# Designing a minibinder against a YHS domain-containing protein

A tryptophan, with its broad aromatic ring, sits in a helix at this site on a bacterial YHS domain-containing protein, near tyrosines in the loops. A 69-residue minibinder faces it with two helices. All structures and outcomes here are computer predictions, without experimental confirmation.

Target sequence: MQTLSLLAATLAVGHIQAKDPVEAVNKDGKGLALKGYDPVAYFTQSKPVPGDPKITVDWSGAKWQFSSEQNRDQFKADPEKFAPQFGGYCAWAVSEGYTADADPQAWKVVDGKLYVNYNKGVQKKWEADQPQRVEKAAKNWPGLHK

Starting binder: QEEEMSEEDKQERRKVLRFMLMIAMRKIRRAMRKLERNKGGEGEQREEEIQELMELMEEYMEIMRKLLQ

Computed backbone of the complex, before any changes:
């Protein structure tokens, strides 16, 4: 355990260069975007709502789940309206030029766009400087993903 | 054209990066414990756990890179 961790860290430090681009959508090991949370519900209910695994759409290389067929149909009609910005990676991290996982509970809709962050603590820091963070993330994001 | 960050802003940035690094390390430790519990395991489940660990290590190294630069 410790020996494997130390070796991996040592090898990774020797590789400080930019890594390969990430997938356009952050997805878990099951291929689920947003950890299976309904992206439309943030807009219609202003809260994170888990999706139903029987109500899905495949879009942008990931599986999206919805809490109702109505929400799924709205997403199908205009996925980019409801999908989280920056692929659903941590918006703060993208503003810093890297990608990290995000927590569906750490969210905010600003000017009709959904953002998610690493956790609620990072979300709070992101909100403190949100216009500049969004601008910088928008500049960084095209170069970070496939 | 580049804006010079205040020293206070630089310190706050480092605090966020260190916090994320700490969480990434905890995720790595958890993933390693999963592999340890499945030491005799084989097949797709073990490959998925190894892939998860590799992705977490990459996240950790990206955060570390930002801290060093």
């Amino acid at each position: 355990m410790q020996t494997l961790s130390l070796l991996a860290a040592t090898l990774a430090v020797g590789h400080i260069q930019a890594k390969d681009p990430v997938e356009a959508v952050n997805k878990d090991g099951k291929g689920l975007a947003l950890k299976g949370y309904d992206p439309v519900a943030y807009f219609t209910q202003s809260k994170p709502v888990p999706g139903d695994p029987k109500i899905t759409v495949d879009w942008s290389g990931a599986k999206w789940q919805f809490s109702s067929e109505q929400n799924r149909d709205q997403f199908k009609a205009d996925p980019e309206k409801f999908a989280p910005q920056f692929g659903g990676y941590c918006a703060w991290a993208v503003s810093e030029g890297y990608t990290a996982d995000a927590d569906p509970q750490a969210w905010k809709v600003v000017d009709g766009k959904l953002y998610v962050n690493y956790n609620k603590g990072v979300q709070k820091k992101w909100e403190a400087d949100q216009p500049q963070r969004v601008e910088k993330a928008a500049k960084n994001w095209p170069g970070l993903h496939k | 054209q580049e804006e010079e960050m205040s020293e206070e802003d630089k310190q706050e940035r480092r605090k966020v990066l260190r916090f994320m690094l700490m969480i990434a390390m905890r995720k790595i430790r958890r993933a390693m414990r999963k592999l340890e519990r499945n030491k005799g395991g084989e097949g797709e489940q073990r490959e998925e756990e190894i892939q998860e660990l590799m992705e977490l290590m990459e996240e950790y190294m990206e955060i570390m890179r930002k801290l060093l630069q």

Each step edits the binder and is compared with the reference, the best design so far.

## The flanking charges

What does p.Glu62Asp do in helix 2? The modelled interface is about as good as before. Glu62 rests against target Lys19, and the shorter aspartate forms a salt bridge with it. However, the pose shifts and binder Arg13 loses contact with target Trp92, which may cancel the benefit. Glu62 stays.

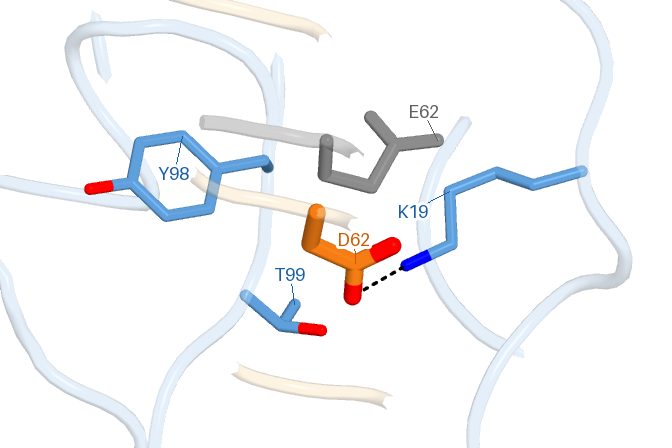
The p.Glu62Asp edit beside target Lys19, Tyr98 and Thr99, with the old side chain gray, the new one orange and target residues blue. Only one of the repeated predictions is pictured each time, with dashes for its possible hydrogen bonds; some don't hold up in repeat predictions, and the text doesn't count them.

How does p.Glu12Trp + p.Glu58Gln fare, with an edit in each helix? It brings a large predicted loss, and no reliable pose emerges. In the reference, Glu12 forms a salt bridge with target Lys125, and Glu58 touches target Lys19. Removing acids beside these lysines could be costly, as could tryptophan's bulk, but the effects cannot be separated. Both edits are dropped.

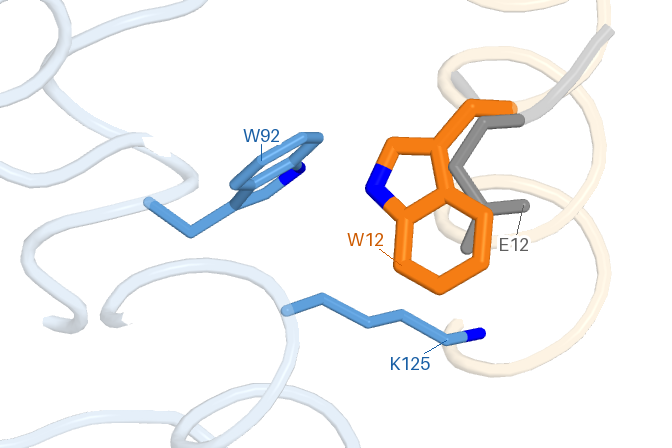
The p.Glu12Trp edit with target Trp92 and Lys125.

What about p.Glu58Tyr alone? It is predicted to be harmless, though no improvement. The pose shifts, and the ring lies against target Val13 and Gln17 instead of Lys19. Position 58 apparently does not need an acid. The reference is unchanged.

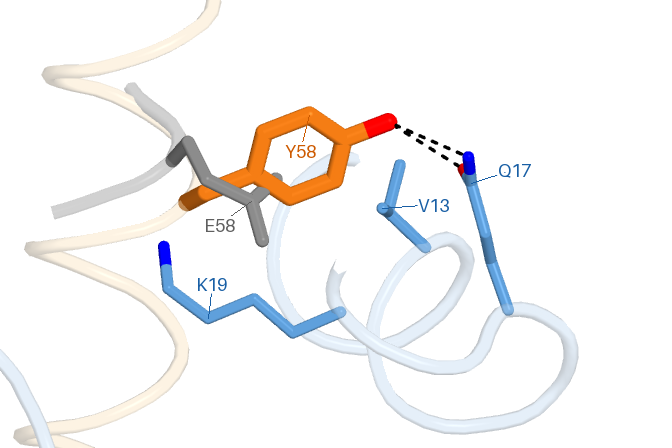
The p.Glu58Tyr edit with target Val13, Gln17 and Lys19.

## Helix 1 and the aromatic patch

What follows from p.Arg13Ile? The modelled interface deteriorates sharply, leaving no dependable pose. Arg13 lies against target Trp92 and makes a salt bridge with target Glu96. Isoleucine is shorter and uncharged, so it probably cannot serve both ring and acid. Arginine stays.

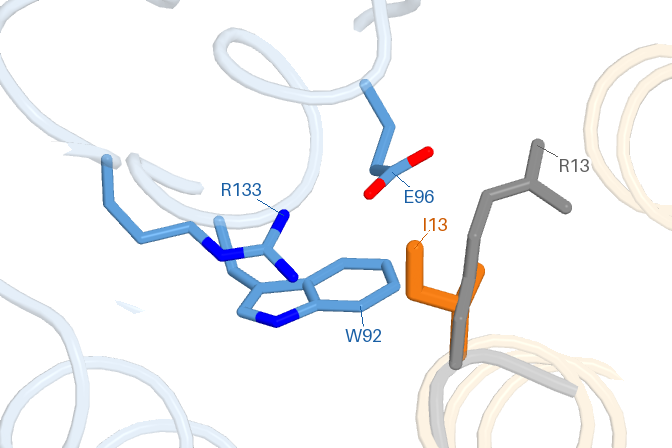
The p.Arg13Ile variant laid onto the earlier pose, with target Trp92, Glu96 and Arg133.

How does p.Ala24Ser + p.Ile50Leu compare? It outperforms the reference in silico. Ala24 only grazes target Tyr118, whereas Ser24 hydrogen-bonds to it through the binder backbone. Position 50, in helix 2, has no lasting target contact either way. The pose shifts, bringing binder Met61 against target Leu11, so better seating may explain the gain. Neither edit can be credited alone, and both enter the reference.

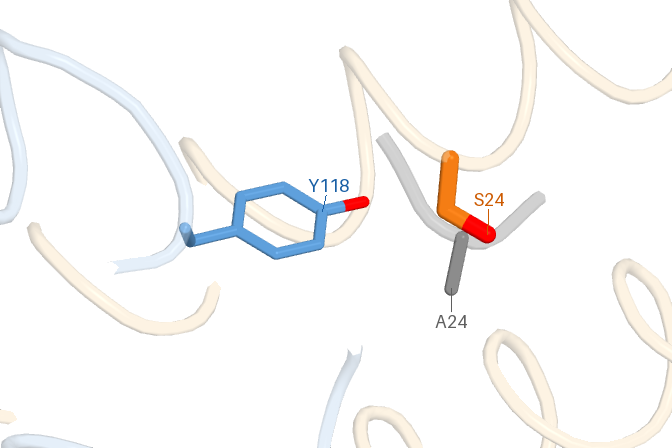
The p.Ala24Ser edit with target Tyr118.

What is the effect of p.Met20Val? It is predicted to be very harmful, and the binder's placement becomes uncertain. Met20 nestles among target Trp92, Tyr98, Tyr118 and Val122. Its long, flexible side chain suits aromatic surroundings, while valine probably falls short and is also less favorable in a helix. Methionine is retained.

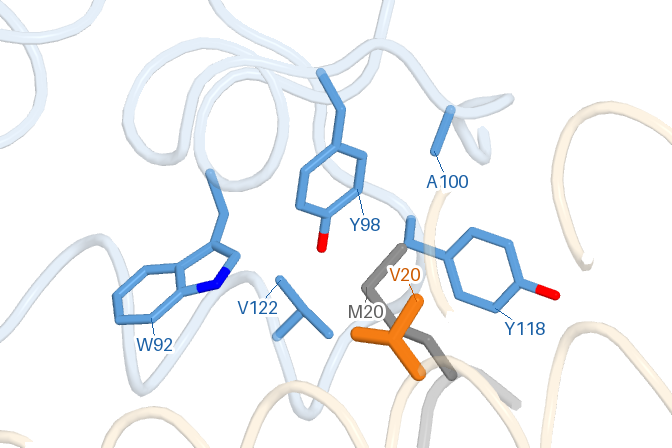
The p.Met20Val edit with target Trp92, Tyr98, Ala100, Tyr118 and Val122.

## Helix 2 beside the target loop

What happens with p.Glu58Arg? The modelled interface improves greatly. By now Glu58 has no stable target contact, but arginine hydrogen-bonds to both the backbone and side chain of target Thr99. Its reach and hydrogen-bond donors plausibly suit these oxygens. As the pose shifts, binder Glu62 meets target Tyr98, and Met61 leaves target Leu11. This design becomes the reference.

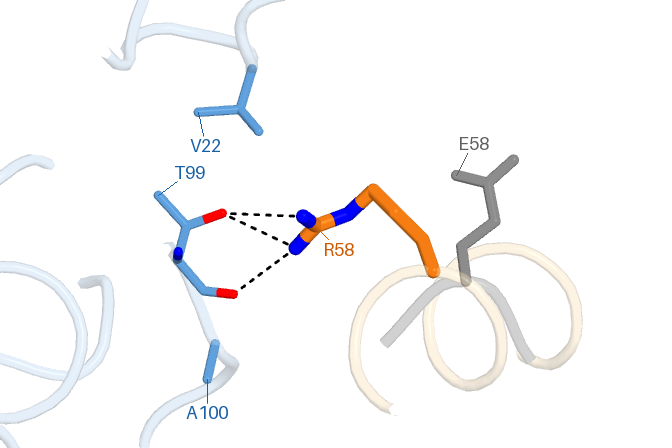
The p.Glu58Arg edit with target Val22, Thr99 and Ala100.

## The nonpolar face and its borders

Where does p.Phe19His + p.Glu48Tyr lead? It leads to a large predicted loss, with no trustworthy pose. Phe19 covers target Asn119 and Val122, while Glu48, in helix 2, only brushes target Gly29 and Lys30. The smaller, more polar histidine may cover the valine poorly, though the tyrosine could share the blame. Neither is kept.

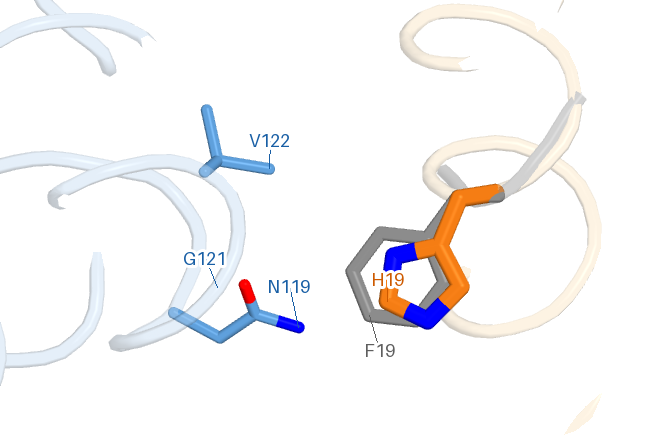
The p.Phe19His variant laid onto the earlier pose, with target Asn119, Gly121 and Val122.

How does p.Met20Phe + p.Met57Thr perform? It underperforms badly in silico. Phe20 keeps methionine's partners and adds target Ala100, but the pose shifts. Binder Leu17 loses target Tyr98, Phe19 trades target Asn119 for Tyr118, and the Ser24 hydrogen bond disappears. Position 57 also loses a faint contact with target Ala9. The rigid ring may unseat its neighbors, although its effect is not isolated. The pair is discarded.

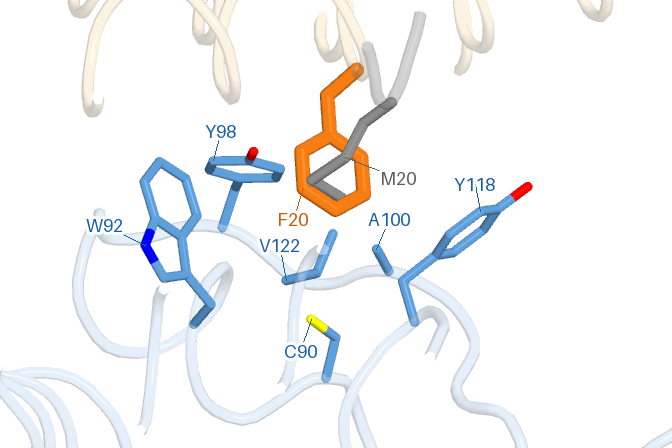
The p.Met20Phe edit with target Cys90, Trp92, Tyr98, Ala100, Tyr118 and Val122.

What comes of p.Val16Ile + p.Lys66Ala? The modelled interface deteriorates severely. In a shifted pose, Ile16 keeps valine's contacts with target Trp92 and Lys125 but loses Val122. Ala66, in helix 2, still touches target Tyr98, but gives up lysine's contact with Gly97 and hydrogen bond to the Glu96 backbone. The larger isoleucine may fit poorly, though either edit could contribute. The reference stands.

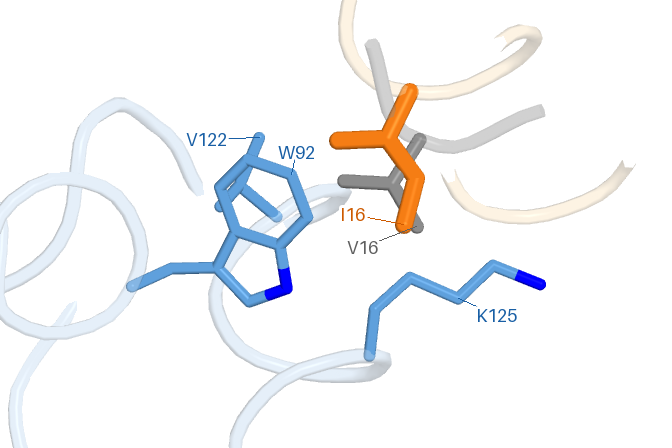
The p.Val16Ile edit with target Trp92, Val122 and Lys125.

And p.Met20Tyr + p.Ile23Ala? Together they are predicted to be very harmful, yielding no credible pose. Tyrosine puts a rigid ring and a hydroxyl where Met20 fits among the target's aromatics, while alanine removes most of the side chain that Ile23 lays against target Tyr118. Crowding, lost packing or both could be responsible. Neither carries forward.

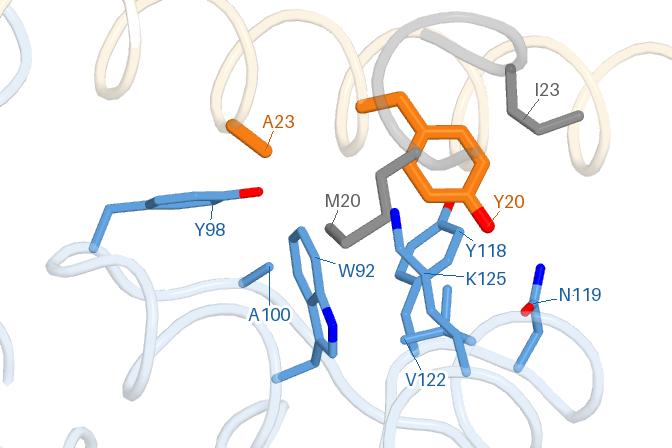
The p.Met20Tyr + p.Ile23Ala edits with target Trp92, Tyr98, Ala100, Tyr118, Asn119, Val122 and Lys125.

## The end of helix 2

What does p.Glu62Ala + p.Lys66Thr bring? It gives a clear predicted gain. Both smaller residues still rest on target Tyr98. Position 66 loses target Gly97 and the hydrogen bond to the Glu96 backbone, and binder Glu59 stops packing against target Tyr118. These contacts do not explain the gain, though compact, uncharged groups may sit more easily on the ring. Since that hydrogen bond is dispensable here, suspicion for the earlier loss moves toward Ile16. Both edits join the reference.

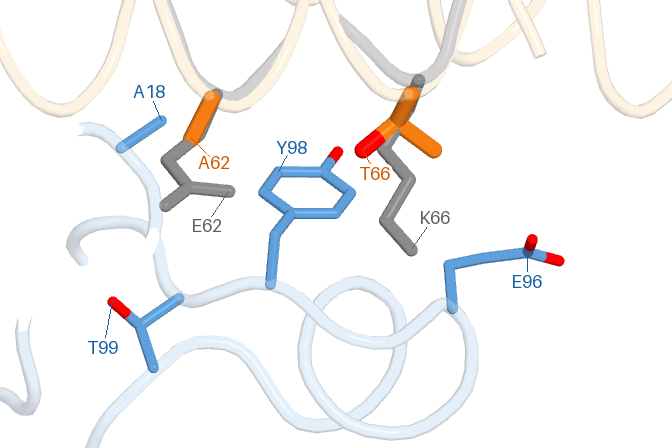
The p.Glu62Ala + p.Lys66Thr edits, with the old binder laid onto the new pose beside target Ala18, Glu96, Tyr98 and Thr99.

## The periphery and the target's N-terminal region

What does p.Gln45Val + p.Gln51Arg do to helix 2? The modelled interface holds level. Neither glutamine has a persistent target contact, nor does Val45. Arg51 hydrogen-bonds to the backbone of target Gly29, which binder Glu52 now touches too. Such edge contacts may be too exposed to add much. The glutamines stay.

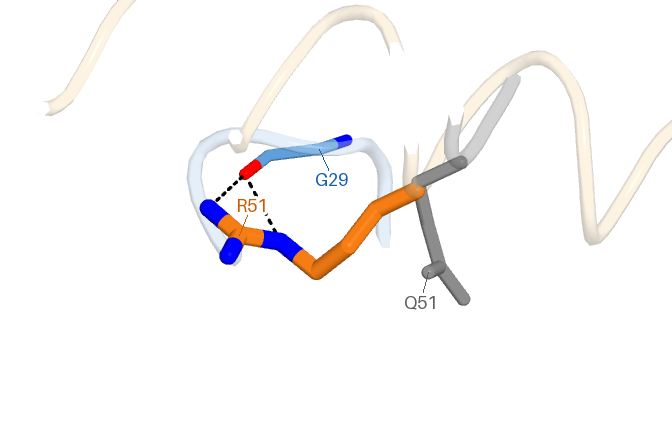
The p.Gln51Arg edit with target Gly29.

How does p.Met32Arg fare in helix 1? It is predicted to be neutral. Met32 only skims target Leu6, and arginine finds no regular partner, while binder Arg65 loses contact with target Lys19. This position seems to contribute little, and the edit is not adopted.

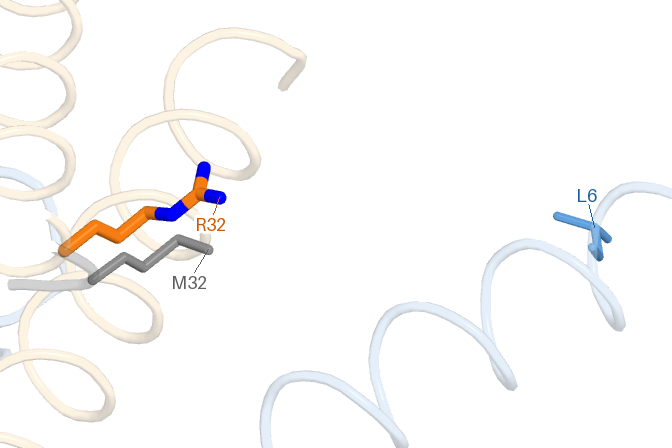
The p.Met32Arg edit with target Leu6.

What results from p.Glu55Lys + p.Met61Arg in helix 2? The pair matches the reference in silico. Unlike Glu55, Lys55 engages the target, hydrogen-bonding to Asn26 and the Lys27 backbone. Arg61 loses methionine's faint contacts with target Val13 and Ala18. The pose shifts, costing binder Arg58 its bond to the target Thr99 backbone and Arg65 its contact with target Lys19. Gains and losses may cancel, and the reference remains.

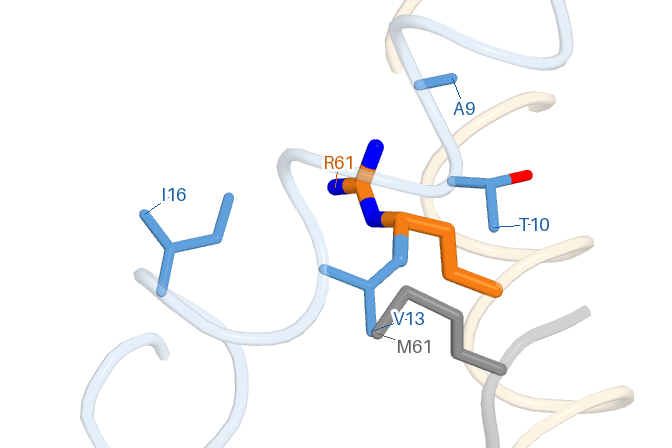
The p.Met61Arg edit with target Ala9, Thr10, Val13 and Ile16.

How does p.Met54Gln + p.Met57Glu turn out? It produces a large predicted loss, with no convincing pose. In helix 2 of the reference, Met54 leans on target Ile16 and Met57 on target Val13. Polar and charged replacements probably suit these greasy partners poorly, although their separate effects are unknown. Both methionines stay.

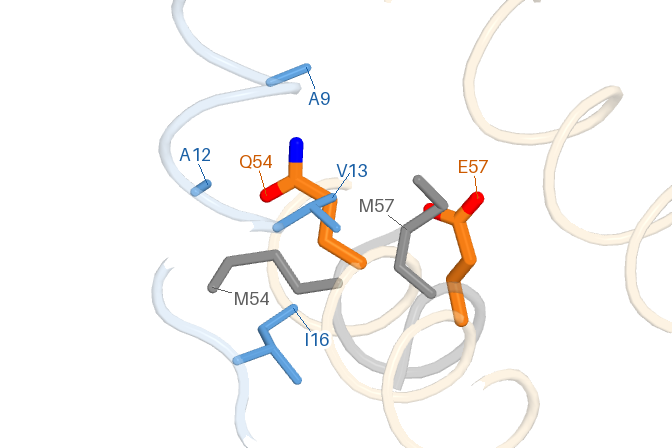
The p.Met54Gln + p.Met57Glu variant laid onto the earlier pose, with target Ala9, Ala12, Val13 and Ile16.

## What this target wants from a binder

The best design carries p.Ala24Ser + p.Ile50Leu + p.Glu58Arg + p.Glu62Ala + p.Lys66Thr. It far outperforms the start in silico, and its interface is predicted with confidence.

Final binder: QEEEMSEEDKQERRKVLRFMLMISMRKIRRAMRKLERNKGGEGEQREEELQELMELMREYMAIMRTLLQ

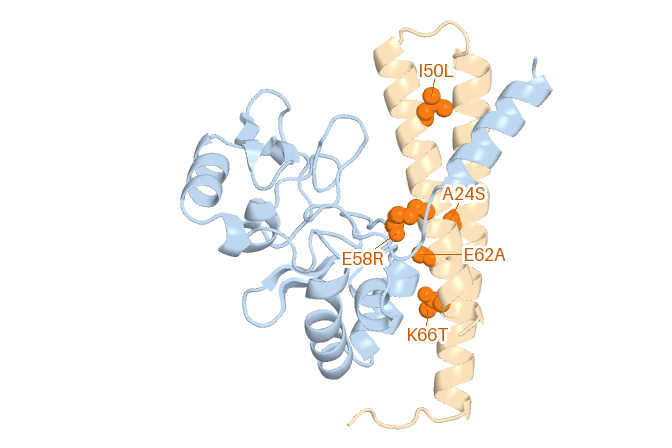
The final complex, with the target pale blue, the binder pale orange and side chains that differ from the start as orange spheres.

The predictions favor a closely fitted nonpolar face on helix 1. Flexible Met20 sits among target Trp92, Tyr98, Tyr118 and Val122, supported by binder Val16, Leu17, Phe19 and Ile23. Beside them, binder Arg13 spans target Trp92 and Glu96, and binder Glu12 pairs with target Lys125.

On helix 2, they favor a long hydrogen-bond donor, Arg58, facing target Thr99, while binder Glu59 bonds to target Tyr118 and the Asp101 backbone. Compact Ala62 and Thr66, favored as a pair, join Ile63 on target Tyr98. Binder Met54 and Met57 cover target Ile16 and Val13.

The clearest things to avoid are isoleucine at binder position 13 and valine at 20. Evidence from paired edits also cautions against rings at 20, extra bulk at 12 or 16, trimming 23, and polar residues at 19, 54 or 57. Additional hydrogen bonds at the periphery bring no predicted gain in the combinations tried.